# Designing a minibinder against a DUF721 domain-containing protein

The target was a DUF721 domain-containing protein from Actinomycetota.

Target sequence: MNREPEKINPNNNSLGINFKNSKKIENYITNSHYKWAEDVVAGPVLGDTLVVYVDNSRVKKIVQLDEQNLLINIEKNTKISLKNIDIQISNLKQ

Starting binder sequence: MSHEEMYEHAREFLKKHGYSKKEREDVVRHLKKDDGLLFAMNRFIGEGNDSLAEQIADYLLSLN

All structures and binding outcomes here were computed predictions, not measurements.

## Helix 3 and the target's strands

The first candidate changed the binder's arginine 43 to glutamate. Arg43, in helix 3, had rested against target Gln88. Predicted binding worsened sharply, so the starting design remained the current lead. No reliable pose emerged, suggesting that negative charge was unwelcome here.

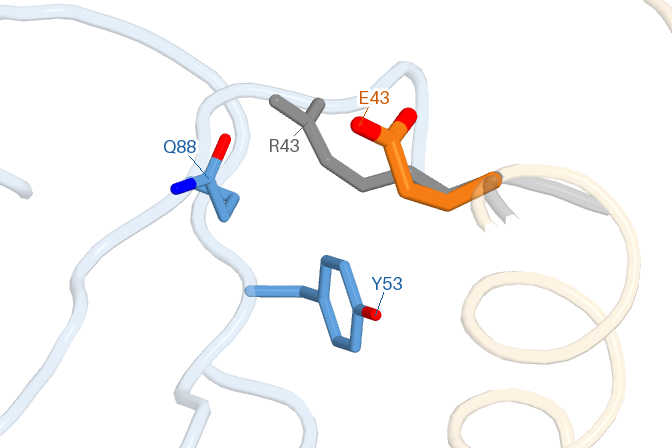
Arginine 43 to glutamate, overlaid on the earlier pose near target Tyr53 and Gln88, with the old side chain gray, the new one orange and target residues blue. The close-ups each come from a single predicted structure, whose polar contacts are dashed; some don't hold up in repeat predictions, and the text doesn't count them.

Candidate 2 changed alanine 40 to glutamate. Ala40 had contacted target Pro44 and hydrogen-bonded through its backbone to target Tyr53. The variant showed greatly reduced predicted binding and was dropped. It could not be placed confidently, perhaps because a larger, charged side chain did not fit this close approach.

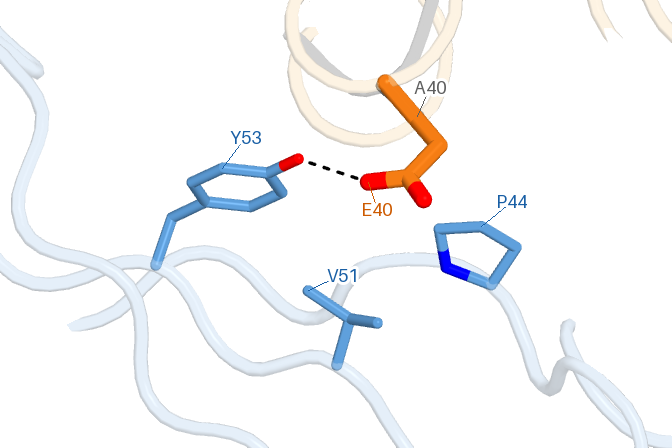
Alanine 40 to glutamate, near target Pro44, Val51 and Tyr53.

## Helix 4 and its surroundings

Candidate 3 combined glutamate 4 to lysine in helix 1 with alanine 53 to leucine and glutamate 54 to arginine in helix 4. None had steadily contacted the target. The variant was predicted to outperform the current lead and replaced it. The new residues also lacked steady contacts, but binder Glu23 gained a salt bridge to target Arg3. Any benefit was probably indirect, and no single mutation could be credited.

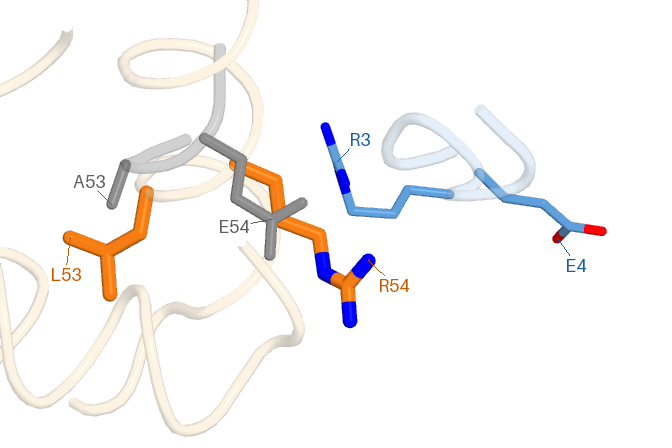
Glutamate 54 to arginine and alanine 53 to leucine, near target Arg3 and Glu4.

Candidate 4 changed leucine 52 to phenylalanine and glutamine 55 to glutamate. Leu52 had lain against target Ile17 and Leu46, while Gln55 had touched target Phe19 and hydrogen-bonded to Ile17's backbone. Against the current lead, the variant lost on predicted affinity and was discarded. Glu55 kept those contacts, but Phe52 traded target Leu46 for Gly16. Either the bulkier ring or the added charge may have suited this hydrophobic patch poorly.

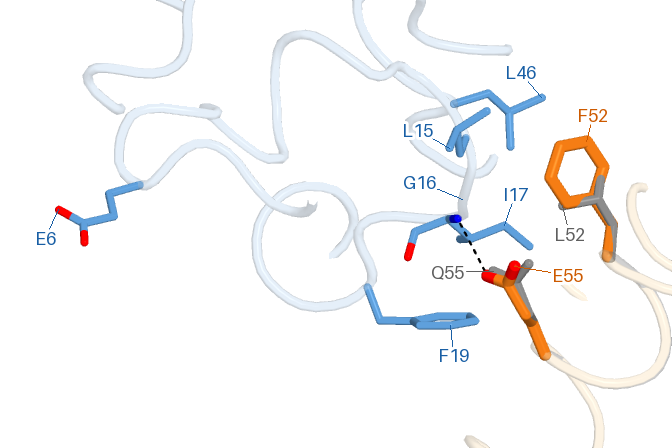
Leucine 52 to phenylalanine and glutamine 55 to glutamate, near target Gly16, Ile17, Phe19 and Leu46.

Candidate 5 changed alanine 40 to aspartate and leucine 52 to serine, at the contacts with target Pro44 and Tyr53, and Ile17 and Leu46, respectively. Relative to the current lead, it was predicted to bind far worse and was dropped. No dependable pose was found; both mutations put polar groups where nonpolar packing had been, so either could have been responsible.

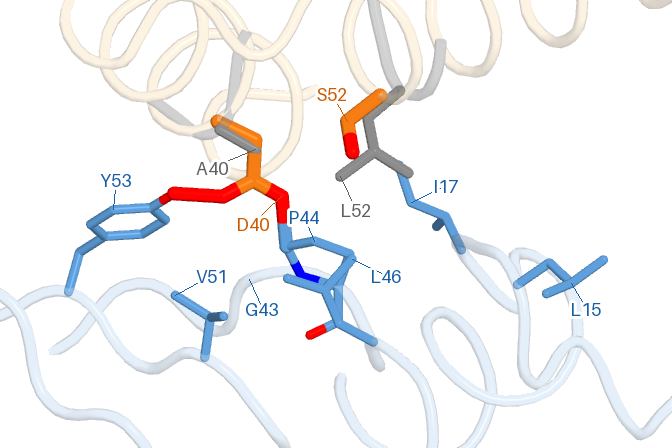
Alanine 40 to aspartate and leucine 52 to serine, near target Ile17, Pro44, Leu46 and Tyr53.

## Along the face of helix 3

Candidate 6 changed phenylalanine 13 to tyrosine and aspartate 35 to leucine. Phe13, in helix 1, had no steady target contact, and Asp35 had grazed target Val41. Predicted binding improved, making this the current lead. Tyr13 stayed off the interface, Leu35 brushed target Val41 and Leu92, and binder His3 gained a hydrogen bond to target Asn91's backbone. Leucine plausibly suited those nonpolar neighbors better, although its effect was not isolated.

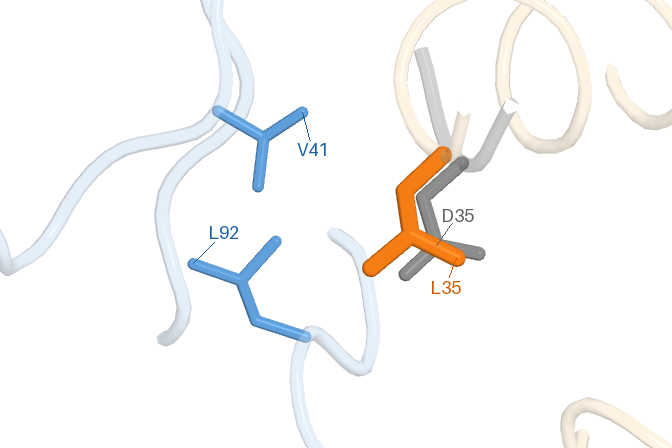
Aspartate 35 to leucine, near target Val41 and Leu92.

Candidate 7 changed phenylalanine 39 to valine, glycine 46 to isoleucine and tyrosine 59 to valine. Phe39 had contacted target Val41, Tyr53, Ser90 and Leu92; Tyr59 had met target Phe19; Gly46 had no steady partner. The variant showed much weaker predicted binding and was discarded. The pose shifted and Ala40's hydrogen bond disappeared. Val39 retained only target Tyr53 and Leu92, while Val59 touched target Ile8 and Phe19. Replacing rings with short, branched side chains may have loosened the fit.

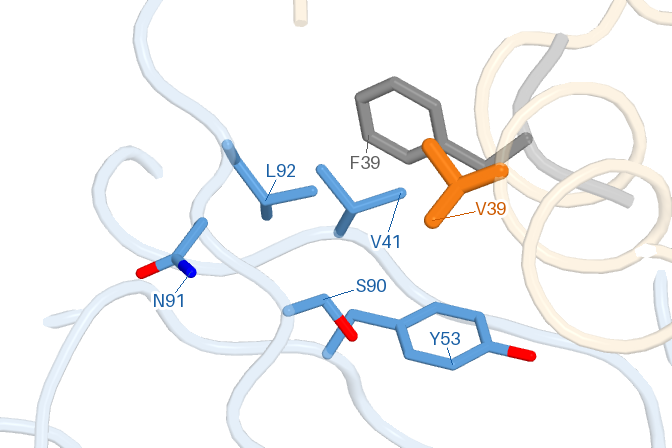
Phenylalanine 39 to valine, near target Val41, Tyr53, Ser90 and Leu92.

Candidate 8 changed arginine 43 to glutamine. In the current lead, Arg43 formed a salt bridge with target Asp86. The variant was predicted to be the better binder and was carried forward. Gln43 hydrogen-bonded to target Tyr53 and rested against Gln88, while binder Phe39 and Phe44 gained contacts with target Asn91 and Pro44, respectively. A neutral amide apparently fitted better than arginine, whereas the similarly sized glutamate had perhaps been repelled by target Asp86.

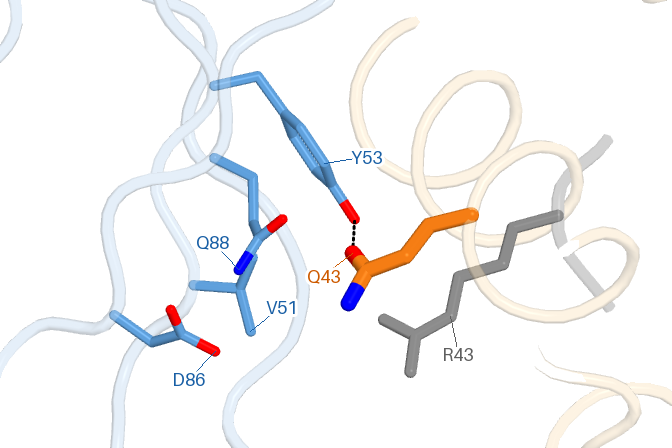
Arginine 43 to glutamine, near target Tyr53, Asp86 and Gln88.

Candidate 9 changed glutamate 23 to proline and alanine 40 to valine. Glu23, in helix 2, had paired with target Arg3, and Ala40 had met target Pro44 and Tyr53. The variant lost heavily on predicted affinity and was dropped. Val40 kept its contacts, but the salt bridge and both packing gains from candidate 8 vanished. Proline may have distorted its helix, or valine may have crowded the interface.

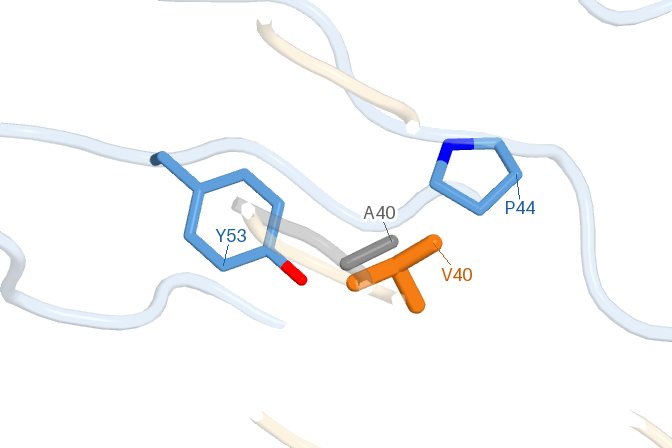
Alanine 40 to valine, near target Pro44 and Tyr53.

## The rim and the aromatic patch

Candidate 10 changed alanine 10 to valine and serine 51 to glutamate. Ala10 had no steady partner, and Ser51 had grazed target Glu6. Predicted binding was about the same, so the current lead stayed. Neither new residue engaged the target steadily, suggesting that both positions were peripheral.

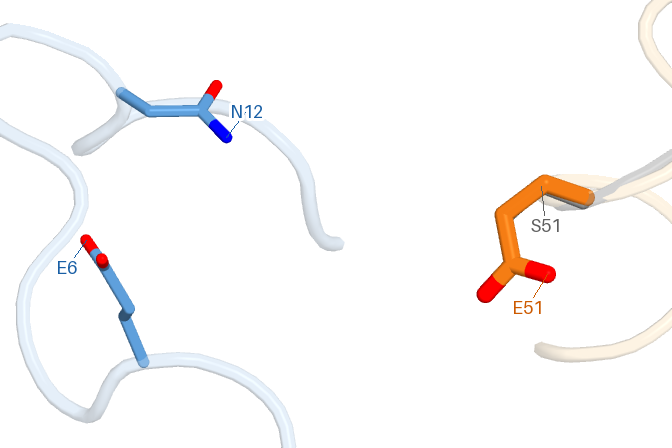
Serine 51 to glutamate, near target Glu6 and Asn12.

Candidate 11 changed the binder's methionine 1 to isoleucine and lysine 16 to glutamate. Its first residue had hydrogen-bonded through the backbone to target Asn91, and Lys16 had brushed target Met1. Predicted binding held, and neither mutation was kept. Both contacts persisted, probably because neither depended much on side-chain identity.

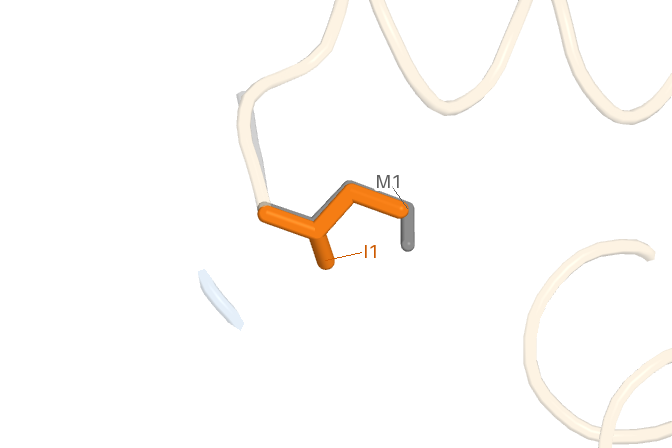
Methionine 1 to isoleucine, with no target residue close enough to be drawn.

Candidate 12 changed phenylalanine 39 to leucine and glutamine 55 to methionine. Phe39 had contacted target Val41, Tyr53, Asn91 and Leu92; Gln55 had touched target Glu6 and Phe19 and hydrogen-bonded to Ile17. The variant showed essentially unchanged predicted binding and was not adopted. Leu39 covered much the same patch, and Met55 lay against target Gly16 and Ile17. Nonpolar packing may have offset the lost hydrogen bond.

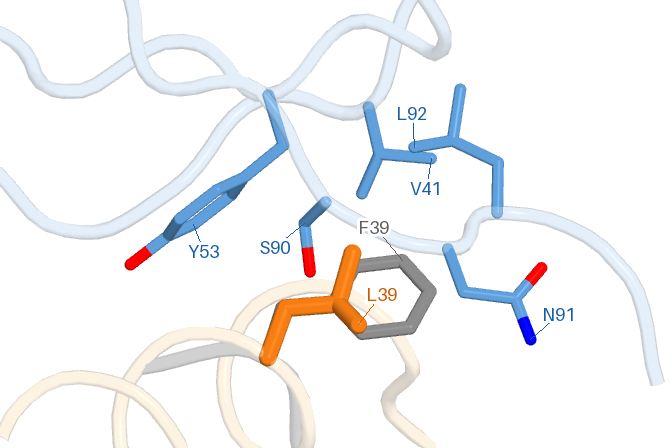
Phenylalanine 39 to leucine, near target Val41, Tyr53 and Leu92.

## Helix 1 and the target's C-terminal loop

Candidate 13 changed histidine 3 to glutamine and methionine 6 to tyrosine. His3 had hydrogen-bonded to the backbone of target Asn91 and Leu92 and leaned against Lys93 and Gln94; Met6 had grazed target Ser90 and Asn91. The current lead was predicted to remain the better binder and was retained. Gln3 kept only target Leu92 and Gln94, while Tyr6 took over bonding to Asn91. Histidine's ring may have fitted this loop better, though tyrosine could also have interfered.

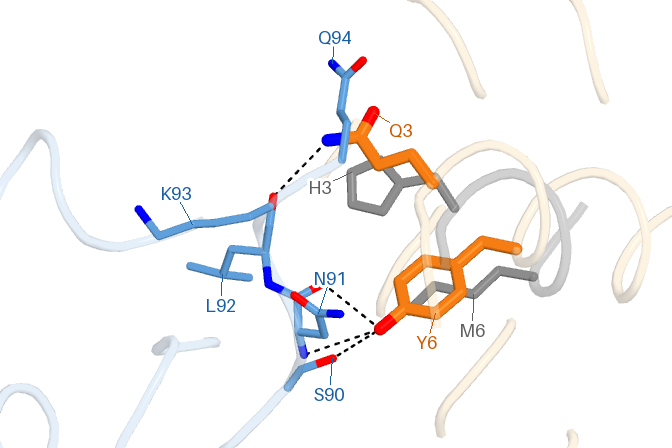
Histidine 3 to glutamine and methionine 6 to tyrosine, beside target Ser90 through Gln94.

Candidate 14 changed histidine 3 to glycine, histidine 17 to tyrosine and leucine 35 to methionine. His3 had held that same loop, His17 had brushed target Met1 and Arg3, and Leu35 had grazed target Val41. The variant lost on predicted affinity and was discarded. Gly3 only skimmed target Gln94, Tyr17 had no steady partner, and Met35 still grazed target Val41. Binder Tyr19 and Glu23 also released target Arg3. Losing the histidine's hydrogen bonds probably contributed.

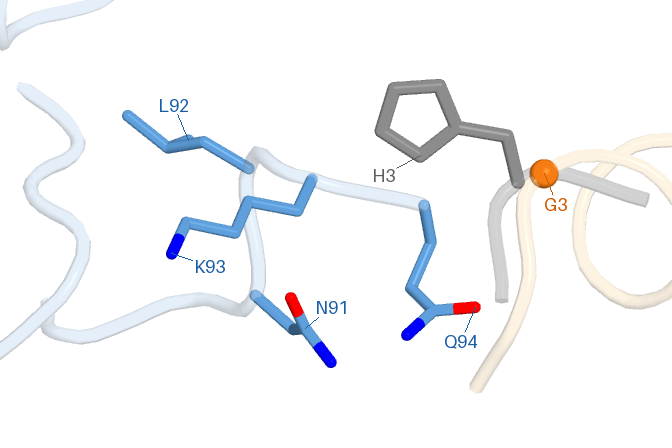
Histidine 3 to glycine, beside target Asn91 through Gln94.

## The hydrophobic patch and flanking loops

Candidate 15 changed methionine 6 to valine, isoleucine 56 to tyrosine and leucine 61 to valine. Met6 had skimmed target Ser90 and Asn91, Ile56 had nestled against target Ile17 and Phe19, and Leu61 had no steady partner. The variant was predicted to bind far worse and was dropped. Tyr56 kept only target Phe19, the pose shifted, and the binder's N-terminal hydrogen bonds to the target broke. The larger ring may have displaced helix 4, although the valines could have disturbed the fold.

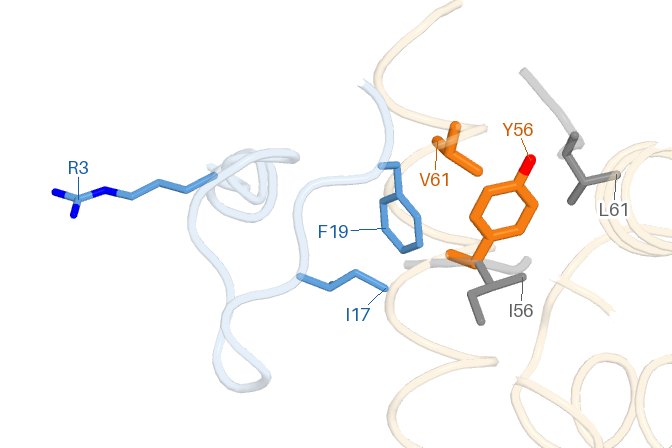
Isoleucine 56 to tyrosine and leucine 61 to valine, near target Arg3, Ile17 and Phe19.

Candidate 16 changed aspartate 34 to threonine and phenylalanine 39 to histidine. Asp34, in a loop, had paired with target Lys23 while lying near the like-charged Glu26; Phe39 had covered the patch around target Val41 and Tyr53. Predicted binding held, leaving the current lead in place. Thr34 had no steady contact, perhaps shedding attraction and repulsion together. His39 lost target Val41 but still touched Tyr53 and Leu92 and hydrogen-bonded to Ser90.

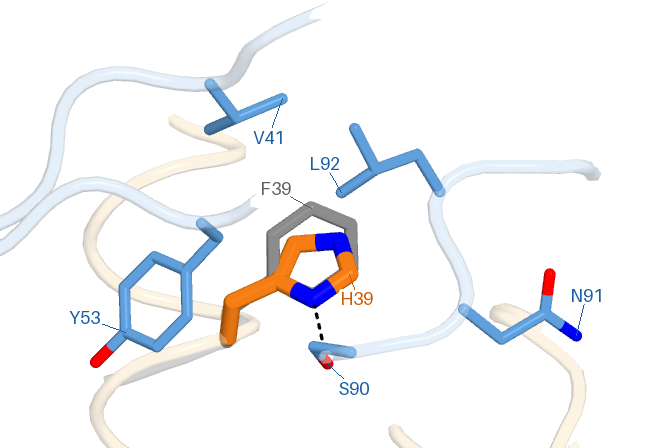
Phenylalanine 39 to histidine, near target Val41, Tyr53, Ser90 and Leu92.

Candidate 17 changed lysine 16 to asparagine and tyrosine 19 to glutamine. Lys16 had grazed target Met1, and Tyr19, in a loop, had rested against target Arg3. The variant showed similar predicted binding and was not kept. Both contacts disappeared, along with binder Glu23's salt bridge, suggesting that the target's N-terminus contributed little.

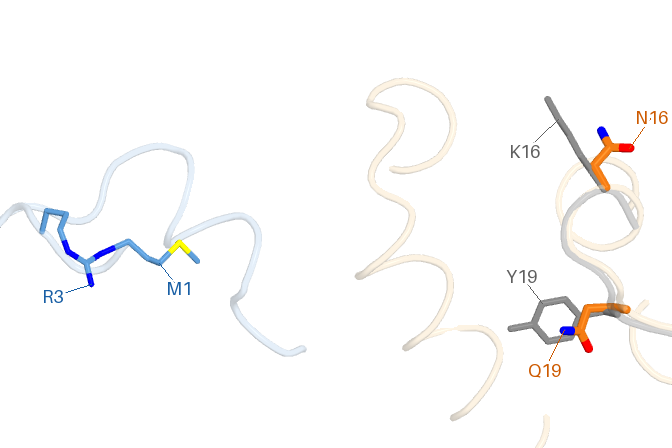
Tyrosine 19 to glutamine and lysine 16 to asparagine, near target Met1 and Arg3.

## The whole interface

Candidate 8 was the best design, with a confidently modelled interface and far better predicted binding than the start. It carried Lys4, Tyr13, Leu35, Gln43, Leu53 and Arg54.

Final binder sequence: MSHKEMYEHAREYLKKHGYSKKEREDVVRHLKKDLGLLFAMNQFIGEGNDSLLRQIADYLLSLN

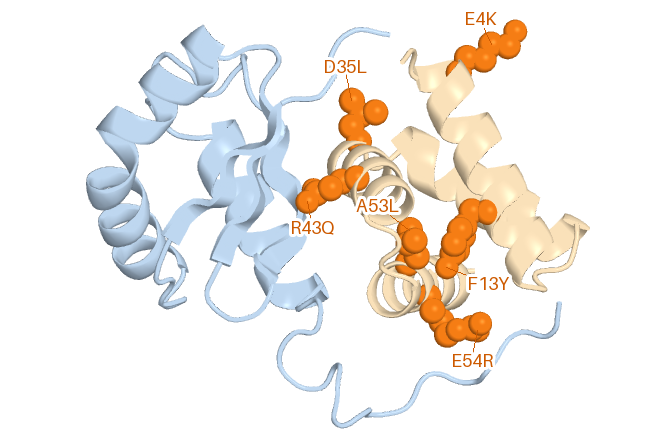
The final complex, with the target pale blue, the binder pale orange and side chains that differ from the start as orange spheres.

The predictions favored a binder whose helix 3 lay closely against the target's strands: small Ala40 at target Pro44 and Tyr53, neutral Gln43 at target Tyr53 and Gln88, and Phe44 at target Pro44 and Leu46. Position 39 accepted phenylalanine, leucine or histidine. Aliphatic Leu52 and Ile56 covered target Ile17, with Leu37, Ile56 and Tyr59 around target Phe19, while His3 hydrogen-bonded to the target's C-terminal loop. Contacts from binder positions 16, 19, 34 and 51 appeared dispensable.

The predictions most clearly disfavored glutamate at binder positions 40 and 43. Less certainly, because other mutations accompanied them, they argued against other enlargements of Ala40, serine at 52, rings at 52 or 56, valine at 39 or 59, proline at 23, and replacing His3.